# Side-chain replacements in a minibinder against a bacterial DUF2004 domain-containing protein

Target sequence: MTNRTLTTKLLGTLSYTQENGTTMDAVIPLDGKEVKINYSIFEKLTSEDYFKDIVTLTDQIPELHVKAKKTILEQFDENDTLTIYFEFHTDELPEEVLEVTECDAIENVTKEILIDKLVLSGVWFSENANNELDLTFDFKLLPEVSDELLVVRFDNKGEITGLTHES

Starting minibinder: MKIKKVIDTRIIEVNGRKYLTIIKLAPNWLLIDYRDANSLRRLGTLGFKIEGGKVTEEEIDEYIEEVIEEILKQ

Computed backbone of the complex, before any changes:
């Protein structure tokens, strides 16, 4: 059992007891809403560089949020994952989409409106299958009625490595 | 009220690795949520437009082939 602290500029000092499967939660205010951050820190991940990357990325979350939405906008017309995610909602939950977007008809719902209304529902630090730092932003279009996630993944340098639809 | 329901699950193998596919049906879409079979880590979802809120076994087989092709791209 190892006690460890993470000193961040954005959240101050976060404290945890490191053991196998240890997790830690924090909350960040972002765009007038509270966003939960989950840190899944495992005992085997004892590298100081790994923890430095977590601190650096934590302090960049507001900037990465902007970057995530910009990337979604840039890929909107070219990435089948985005097409399926949004069309699932407009086809299955059209009234709810119209309500949240404040549009009169689906044909008036633009990509800019949809992306503006995406809710950042969670931020997760974990590890990928190669034991590398994995940061994900979980977005939802209709968080009250739909489980469908649009997930943006970042590497340890804050570069986006992928967009996935998780059902 | 759920907008989709699980109608089938299948284990598939691609290049010696096993994936769990969870097949979910909504009125206008069929979604295939695919995961690592051991850890259950979510890896992605493919979606297929359908008509009439139903799908045949042959269509499911064809959609699974598209999941296999997607996995092979990765």
């Amino acid at each position: 059992m190892t006690n460890r602290t993470l000193t961040t500029k954005l959240l101050g000092t976060l404290s945890y007891t490191q053991e196998n499967g240890t997790t830690m939660d924090a909350v960040i205010p972002l765009d007038g809403k509270e966003v939960k951050i989950n840190y899944s820190i495992f005992e085997k991940l004892t590298s100081e560089d790994y923890f430095k990357d977590i601190v650096t990325l934590t302090d960049q979350i507001p900037e990465l949020h902007v970057k995530a939405k910009k990337t979604i906008l840039e890929q909107f017309d070219e990435n089948d994952t985005l097409t399926i995610y949004f069309e699932f909602h407009t086809d299955e939950l059209p009234e709810e989409v119209l309500e949240v977007t404040e549009c009169d008809a689906i044909e008036n719902v633009t990509k800019e409106i949809l992306i503006d209304k995406l809710v950042l529902s969670g931020v997760w630090f974990s590890e990928n299958a190669n034991n590398e730092l994995d940061l994900t932003f979980d977005f939802k279009l209709l968080p009250e009625v739909s489980d469908e996630l649009l997930v943006v993944r970042f590497d340890n340098k804050g570069e986006i490595t992928g967009l996935t639809h998780e059902s | 009220m759920k907008i989709k329901k699980v109608i089938d699950t299948r284990i598939i193998e691609v290049n010696g690795r096993k994936y769990l596919t969870i097949i979910k049906l909504a009125p206008n879409w069929l979604l295939i949520d695919y995961r690592d079979a051991n850890s259950l880590r979510r890896l992605g979802t493919l979606g297929f437009k359908i008509e009439g809120g139903k799908v045949t076994e042959e269509e499911i087989d064809e959609y699974i082939e598209e999941v296999i092709e997607e996995i092979l791209k990765q």

The site on the target combined a helical face (Thr81, Ile84, Glu87, Phe88, Asp91 and Glu92), a loop from Val145 to Glu148, and a terminal strand running through Thr164, His165 and Glu166 to Ser167. Every structure was predicted and every binding outcome inferred from those predictions, with nothing measured. Each candidate was built on, and compared with, the best design so far, called the working design. Residues numbered up to 74 belong to the binder, and all higher numbers to the target.

## The target's C-terminus and helical face

The p.Lys24Asn + p.Asp33Val candidate was predicted to bind less strongly than the starting design. Binder Lys24, on strand 2, had packed against target Ser167 and formed hydrogen bonds with it, whereas the shorter asparagine made no lasting contact. Val33 still packed on Ser167, as the aspartate had. Loss of the lysine's reach was a plausible cause, although the replacements were not separated.

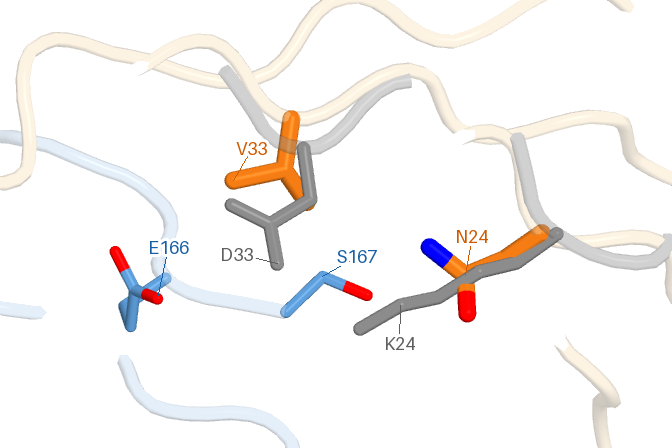
The p.Lys24Asn + p.Asp33Val replacements near target Glu166 and Ser167, with old side chains gray, new ones orange and target residues blue. In every panel, a dashed line is a polar contact in that particular model; the description keeps to bonds found in a majority of the models.

With p.Pro27Tyr + p.Asp33Lys + p.Gly47Phe, binding was expected to be compromised. Each new residue found a partner: Tyr27 bonded to target Glu92 through its backbone, Lys33 bonded to the Ser167 backbone, and Phe47 packed on Ile84 and His165. However, binder Lys24 lost its hydrogen bonds to Ser167, and Asn28 its side-chain bond to Glu92. The new contacts apparently did not compensate.

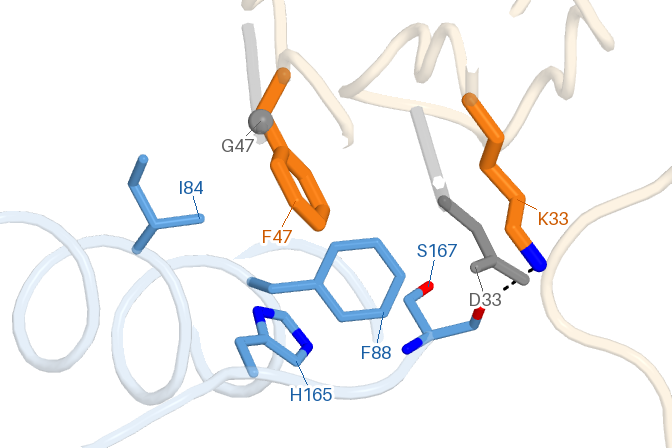
The p.Gly47Phe and p.Asp33Lys replacements with target Ile84, Phe88, His165 and Ser167.

The computed verdict on p.Lys24Arg + p.Leu31Phe + p.Leu43Ile was strongly detrimental. The complex could not be modelled reliably, so the new contacts were unknown. Binder Leu31, on strand 3, had lain against target Phe88 and His165, while Leu43 had only grazed Thr164. An aromatic ring may have fitted the leucine's space poorly, but the Ser167 partner Lys24 had changed too.

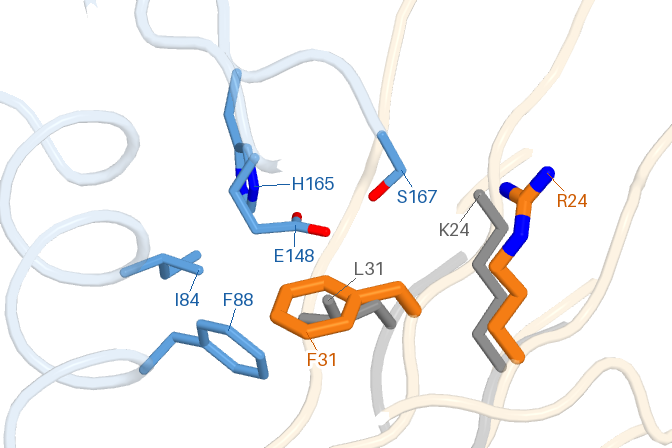
The p.Leu31Phe and p.Lys24Arg replacements near target Phe88, Glu148, His165 and Ser167.

Introducing p.Trp29Ile + p.Leu31Tyr made the binder a much looser predicted partner, again without a dependable placement. Binder Trp29 had spread across target Ile84, Glu87, Phe88, Asp91 and Glu92 and hydrogen-bonded to Asp91. Isoleucine offers neither the broad indole surface nor its NH donor, and the other replacement altered the neighboring contact with Phe88.

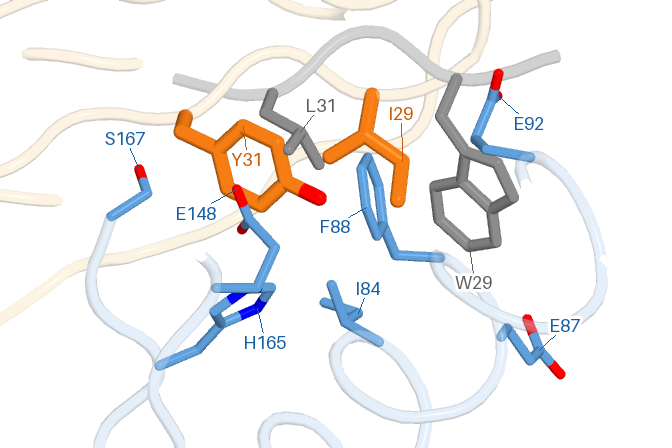
The p.Trp29Ile + p.Leu31Tyr replacements near target Ile84, Glu87, Phe88, Glu92 and His165.

The effect of p.Ile3Phe + p.Trp29Val on modelled target engagement was a large reduction, and the binder's position was uncertain. Binder Ile3, in the N-terminal loop, had packed on target Phe88 and Leu93. Its enlargement may have contributed, but this candidate shared with the previous one the exchange of Trp29 for a small branched side chain.

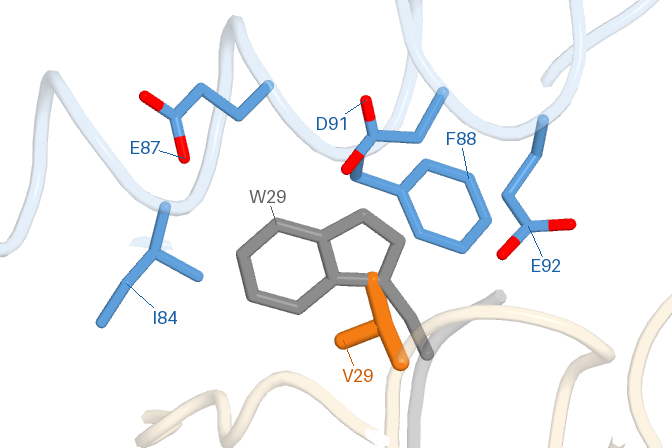
The p.Trp29Val replacement with target Ile84, Glu87, Phe88, Asp91 and Glu92.

## The strand edge and the loop facing Asp91 and Glu92

The p.Arg42Gln + p.Gly44Asn candidate was predicted to bind more strongly and became the working design. Gln42 kept the arginine's packing on target Glu166 while hydrogen-bonding to the backbone of His165 in place of Ser167. On binder strand 4, Gly44 had scarcely reached His165, but Asn44 bonded to that residue's backbone and to Thr81, and packed on Thr164. Amides both donate and accept hydrogen bonds, which probably suited this exposed strand edge. The gain came despite the loss of the Leu31–His165 contact and the Lys49–Asp91 salt bridge.

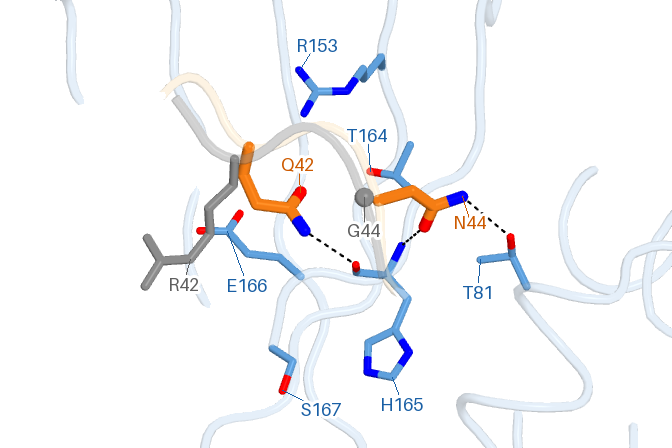
The p.Arg42Gln + p.Gly44Asn replacements with target Thr81, Thr164, His165, Glu166 and Ser167.

With p.Asn28Glu + p.Gly47Val, binding was expected to be severely compromised. Binder Asn28 had hydrogen-bonded to target Glu92 and the Asp91 backbone. Glutamate kept only its own backbone bond to Glu92 and put a negative charge beside Asp91. Val47 packed on Ile84, but the binder shifted, and Trp29 lost its contact with Ile84 and its backbone bond to Glu92. Charge repulsion and crowding could both have contributed.

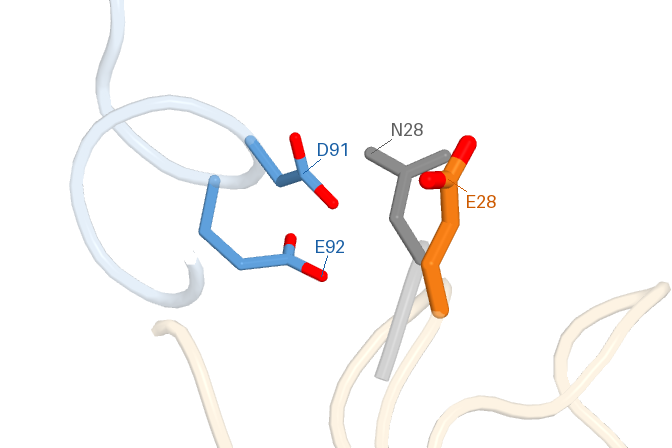
The p.Asn28Glu replacement beside target Asp91 and Glu92.

The computed verdict on p.Pro27Arg + p.Asn28Lys + p.Ile64Val was beneficial, and all three replacements were carried forward. Binder Pro27 had packed on target Glu92, whereas Arg27 made a backbone hydrogen bond to it, something proline's nitrogen cannot do. Lys28 gave up the asparagine's side-chain bonds but packed on Asp91 and kept the backbone bond to Glu92. Neither formed a salt bridge, although positive charge plausibly complemented this acidic patch. Position 64, in the binder's helix, stayed off the interface.

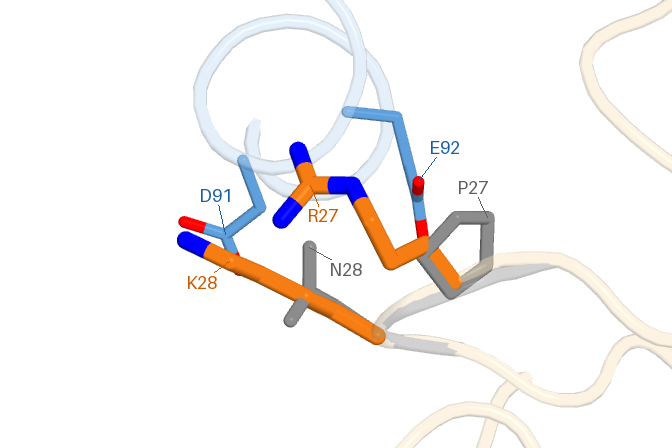
The p.Asn28Lys and p.Pro27Arg replacements beside target Asp91 and Glu92.

Introducing p.Arg27Glu + p.Leu31Ala + p.Asn44Asp gave a far looser predicted partner. Glu27 retained the backbone bond to target Glu92 but reversed the charge beside it. Ala31 no longer reached Phe88, and Asp44 lost the hydrogen bond to Thr81 while still contacting Thr164 and His165. Any of these changes could have mattered, and new contacts from binder Lys4 and Arg41 did not offset them.

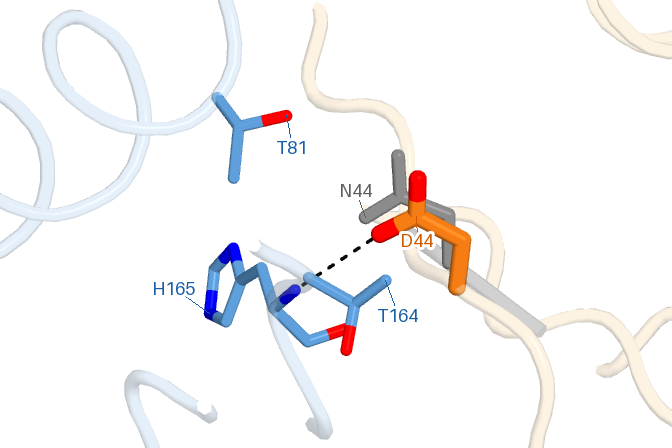
The p.Asn44Asp replacement with target Thr81, Thr164 and His165.

## The surface around Phe88

The effect of p.Ile3Leu + p.Leu30Val on modelled engagement was an improvement, and this candidate became the working design. Leu3 preserved the packing on target Phe88 and Leu93 and also reached Ser146, perhaps because leucine branches farther from the backbone. Position 30 made no steady target contact before or after, though an indirect effect could not be excluded. Binder Gln42 gained a bond to the His165 backbone, while Lys24 and Thr45 loosened their hold on Ser167.

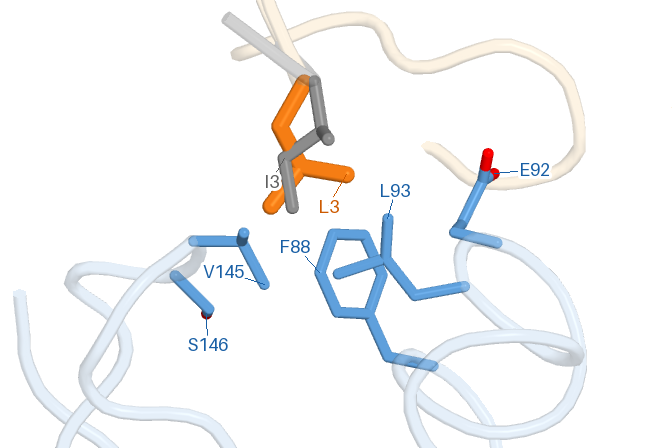
The p.Ile3Leu replacement with target Phe88, Glu92, Leu93, Val145 and Ser146.

The p.Trp29Tyr + p.Gly47Phe candidate was predicted to bind far less strongly. Tyr29 still hydrogen-bonded to target Asp91, but no longer covered Ile84 or Glu87 and lacked the backbone bond to Glu92. Phe47 packed on Ile84, Phe88 and His165, while binder Leu31 lost His165. A smaller ring at position 29 with added bulk nearby evidently did not reproduce the tryptophan's fit.

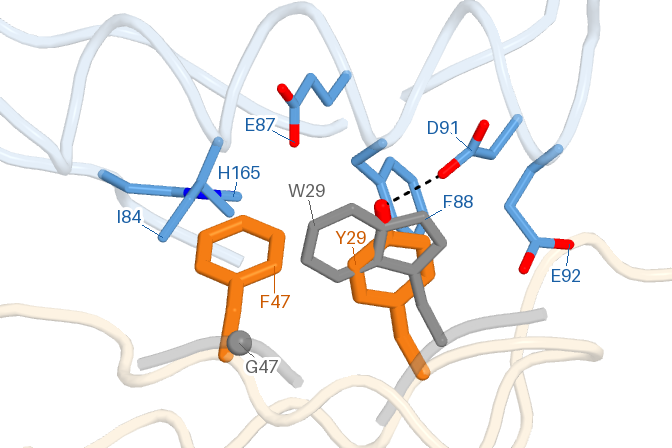
The p.Trp29Tyr + p.Gly47Phe replacements with target Ile84, Glu87, Phe88, Asp91, Glu92 and His165.

With p.Lys4Phe + p.Arg27His, binding was expected to be compromised. Binder Lys4 had formed salt bridges with Asp147 and Glu148 in the target's loop, whereas phenylalanine merely packed on Glu148. His27 kept the backbone bond to Glu92 but would be largely neutral. Removing positive charge from two acidic patches was the likely cost, even though binder Lys24 picked up a salt bridge to Glu148.

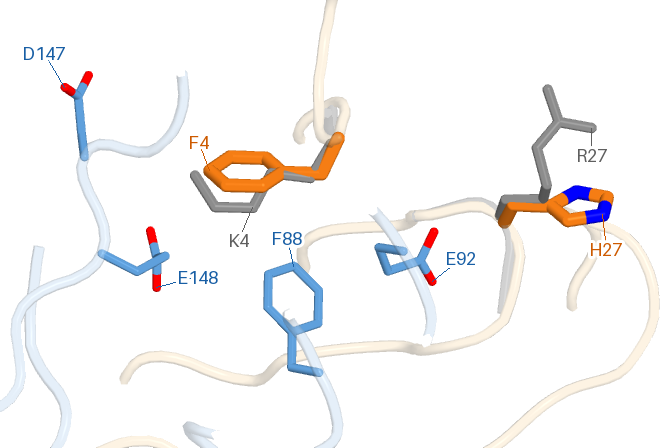
The p.Lys4Phe + p.Arg27His replacements with target Phe88, Glu92, Asp147 and Glu148.

The computed verdict on p.Trp29Tyr + p.Gly47Glu was strongly detrimental. Tyr29 retained only target Phe88 and Asp91 as partners. Glu47 packed on Ile84 and His165 and hydrogen-bonded to the latter, and binder Leu31 again lost His165. The similar outcome with chemically different residues at position 47 pointed toward the tyrosine, although any side chain replacing Gly47 might itself have been unfavorable.

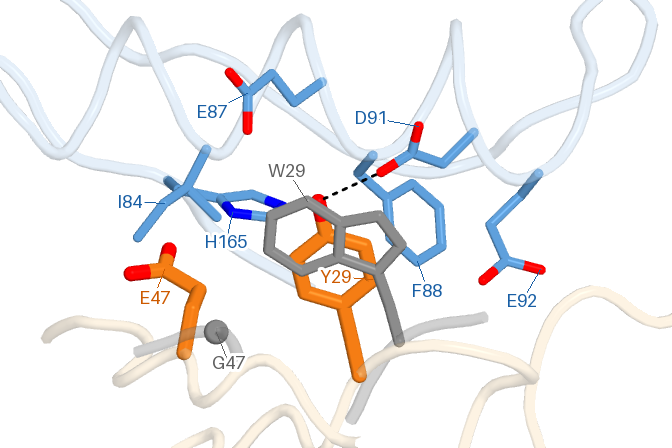
The p.Trp29Tyr + p.Gly47Glu replacements with target Ile84, Glu87, Phe88, Asp91, Glu92 and His165.

## Binder strand 3 and its flanks

Introducing p.Lys28Asn + p.Leu31Ile + p.Ile32Val made the binder a much looser predicted partner. Restoring Asn28 removed a positive charge and the packing on target Asp91. Ile31 touched Phe88 but not His165, and position 32 remained out of contact. Binder Gln42 also lost its bond to the His165 backbone. These modest changes did not fully explain so large a decline.

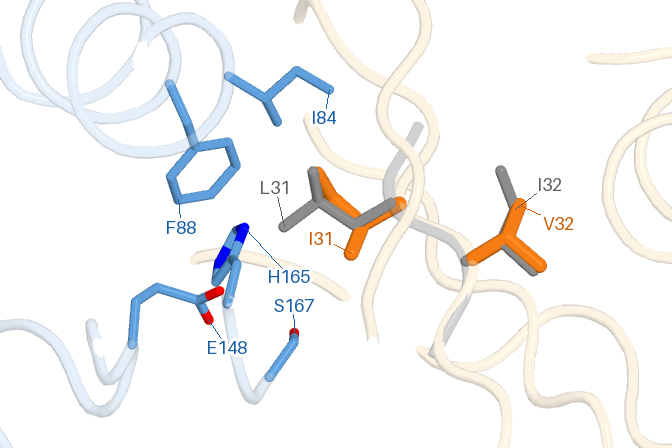
The p.Leu31Ile and p.Ile32Val replacements near target Ile84, Phe88, His165 and Ser167.

The effect of p.Lys28Glu + p.Leu43Ile on modelled engagement was a reduction. Glu28 kept the backbone bond to target Glu92 but exchanged packing on Asp91 for a like charge close to it. Ile43, like the leucine, only brushed Thr164, and binder Lys4 lost its salt bridge to Asp147. Repulsion at position 28 was the simplest reading, consistent with the earlier glutamate there.

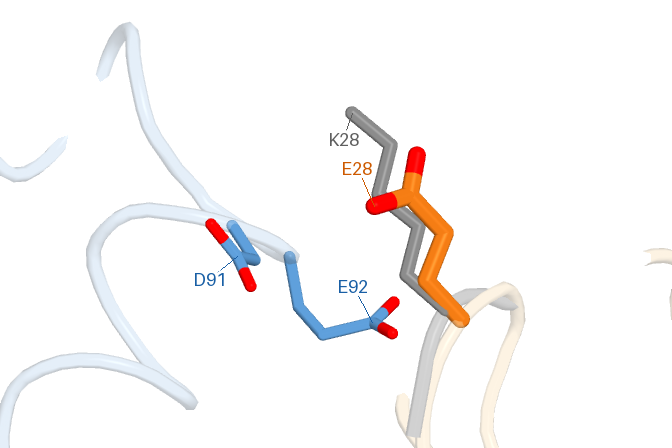
The p.Lys28Glu replacement beside target Asp91 and Glu92.

The p.Trp29Arg + p.Leu31Asn + p.Asn44Tyr candidate was predicted to bind much less strongly. Arg29 formed salt bridges with target Glu87 and Asp91 but lost the packing on Ile84 and Glu92. Asn31 left Phe88 and His165 to bond with Ser167. Tyr44 only skimmed Asp80 and Thr81, and the backbone pairing of binder Thr45 with His165 disappeared. Charge pairing apparently could not make up for the lost nonpolar packing and strand-edge bonds.

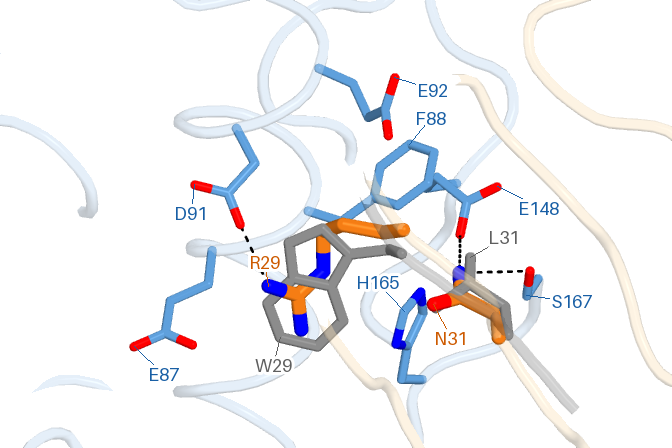
The p.Trp29Arg and p.Leu31Asn replacements with target Glu87, Phe88, Asp91, His165 and Ser167.

With p.Ala26Lys + p.Leu31Ile + p.Asp33Tyr, binding was expected to be severely compromised, and no trustworthy complex emerged. Binder Ala26 had sat against target Phe88 and Glu92, where lysine may have lacked room. Asp33 had been only marginally in contact with Ser167, and Leu31 had packed on Phe88 and His165. The individual contributions could not be resolved.

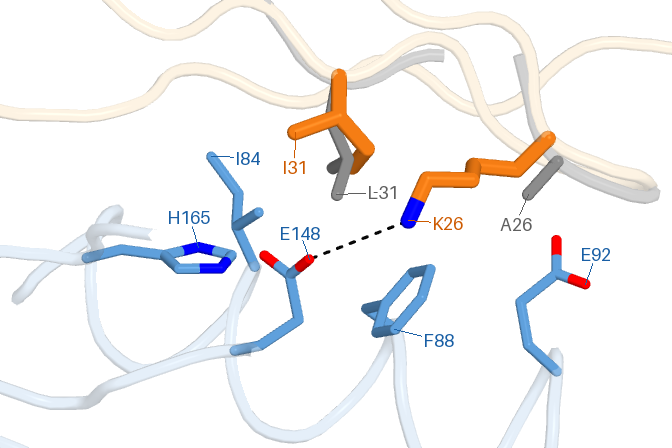
The p.Ala26Lys and p.Leu31Ile replacements near target Ile84, Phe88, Glu92 and His165.

## The complete interface

The best design carried p.Ile3Leu + p.Pro27Arg + p.Asn28Lys + p.Leu30Val + p.Arg42Gln + p.Gly44Asn + p.Ile64Val. It was predicted to bind far better than the starting design, with a confidently modelled interface.

Final sequence: MKLKKVIDTRIIEVNGRKYLTIIKLARKWVLIDYRDANSLRQLNTLGFKIEGGKVTEEEIDEYVEEVIEEILKQ

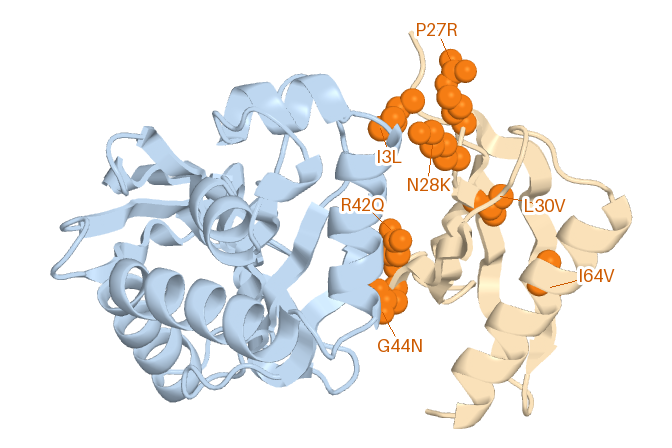
The whole final complex, with the target pale blue, the binder pale orange and side chains differing from the start shown as orange spheres.

The predictions favored a closely fitted nonpolar center around target Phe88, made of binder Trp29, Leu31, Leu3 and a small Ala26. Trp29 spanned the helical face while bonding to Asp91. Every candidate that replaced Trp29 or Leu31 fared much worse, even with tyrosine at 29 or isoleucine at 31, although none carried such a replacement alone.

Around this center, the predictions favored positive side chains facing the target's acids: Lys4 at Asp147 and Glu148, Arg27 and Lys28 near Asp91 and Glu92, and Lys49 at Glu87 and Asp91. Along the target's terminal strand they favored hydrogen-bonding residues, with amides at binder positions 42 and 44, Thr45 pairing with the His165 backbone, and Lys24 reaching Ser167.

On the same combined evidence, the predictions argued against acidic residues at binder positions 27, 28 and 44, against bulk at 26, and against replacing Gly47, whose substitutes all added contacts but appeared only in candidates predicted to bind more weakly.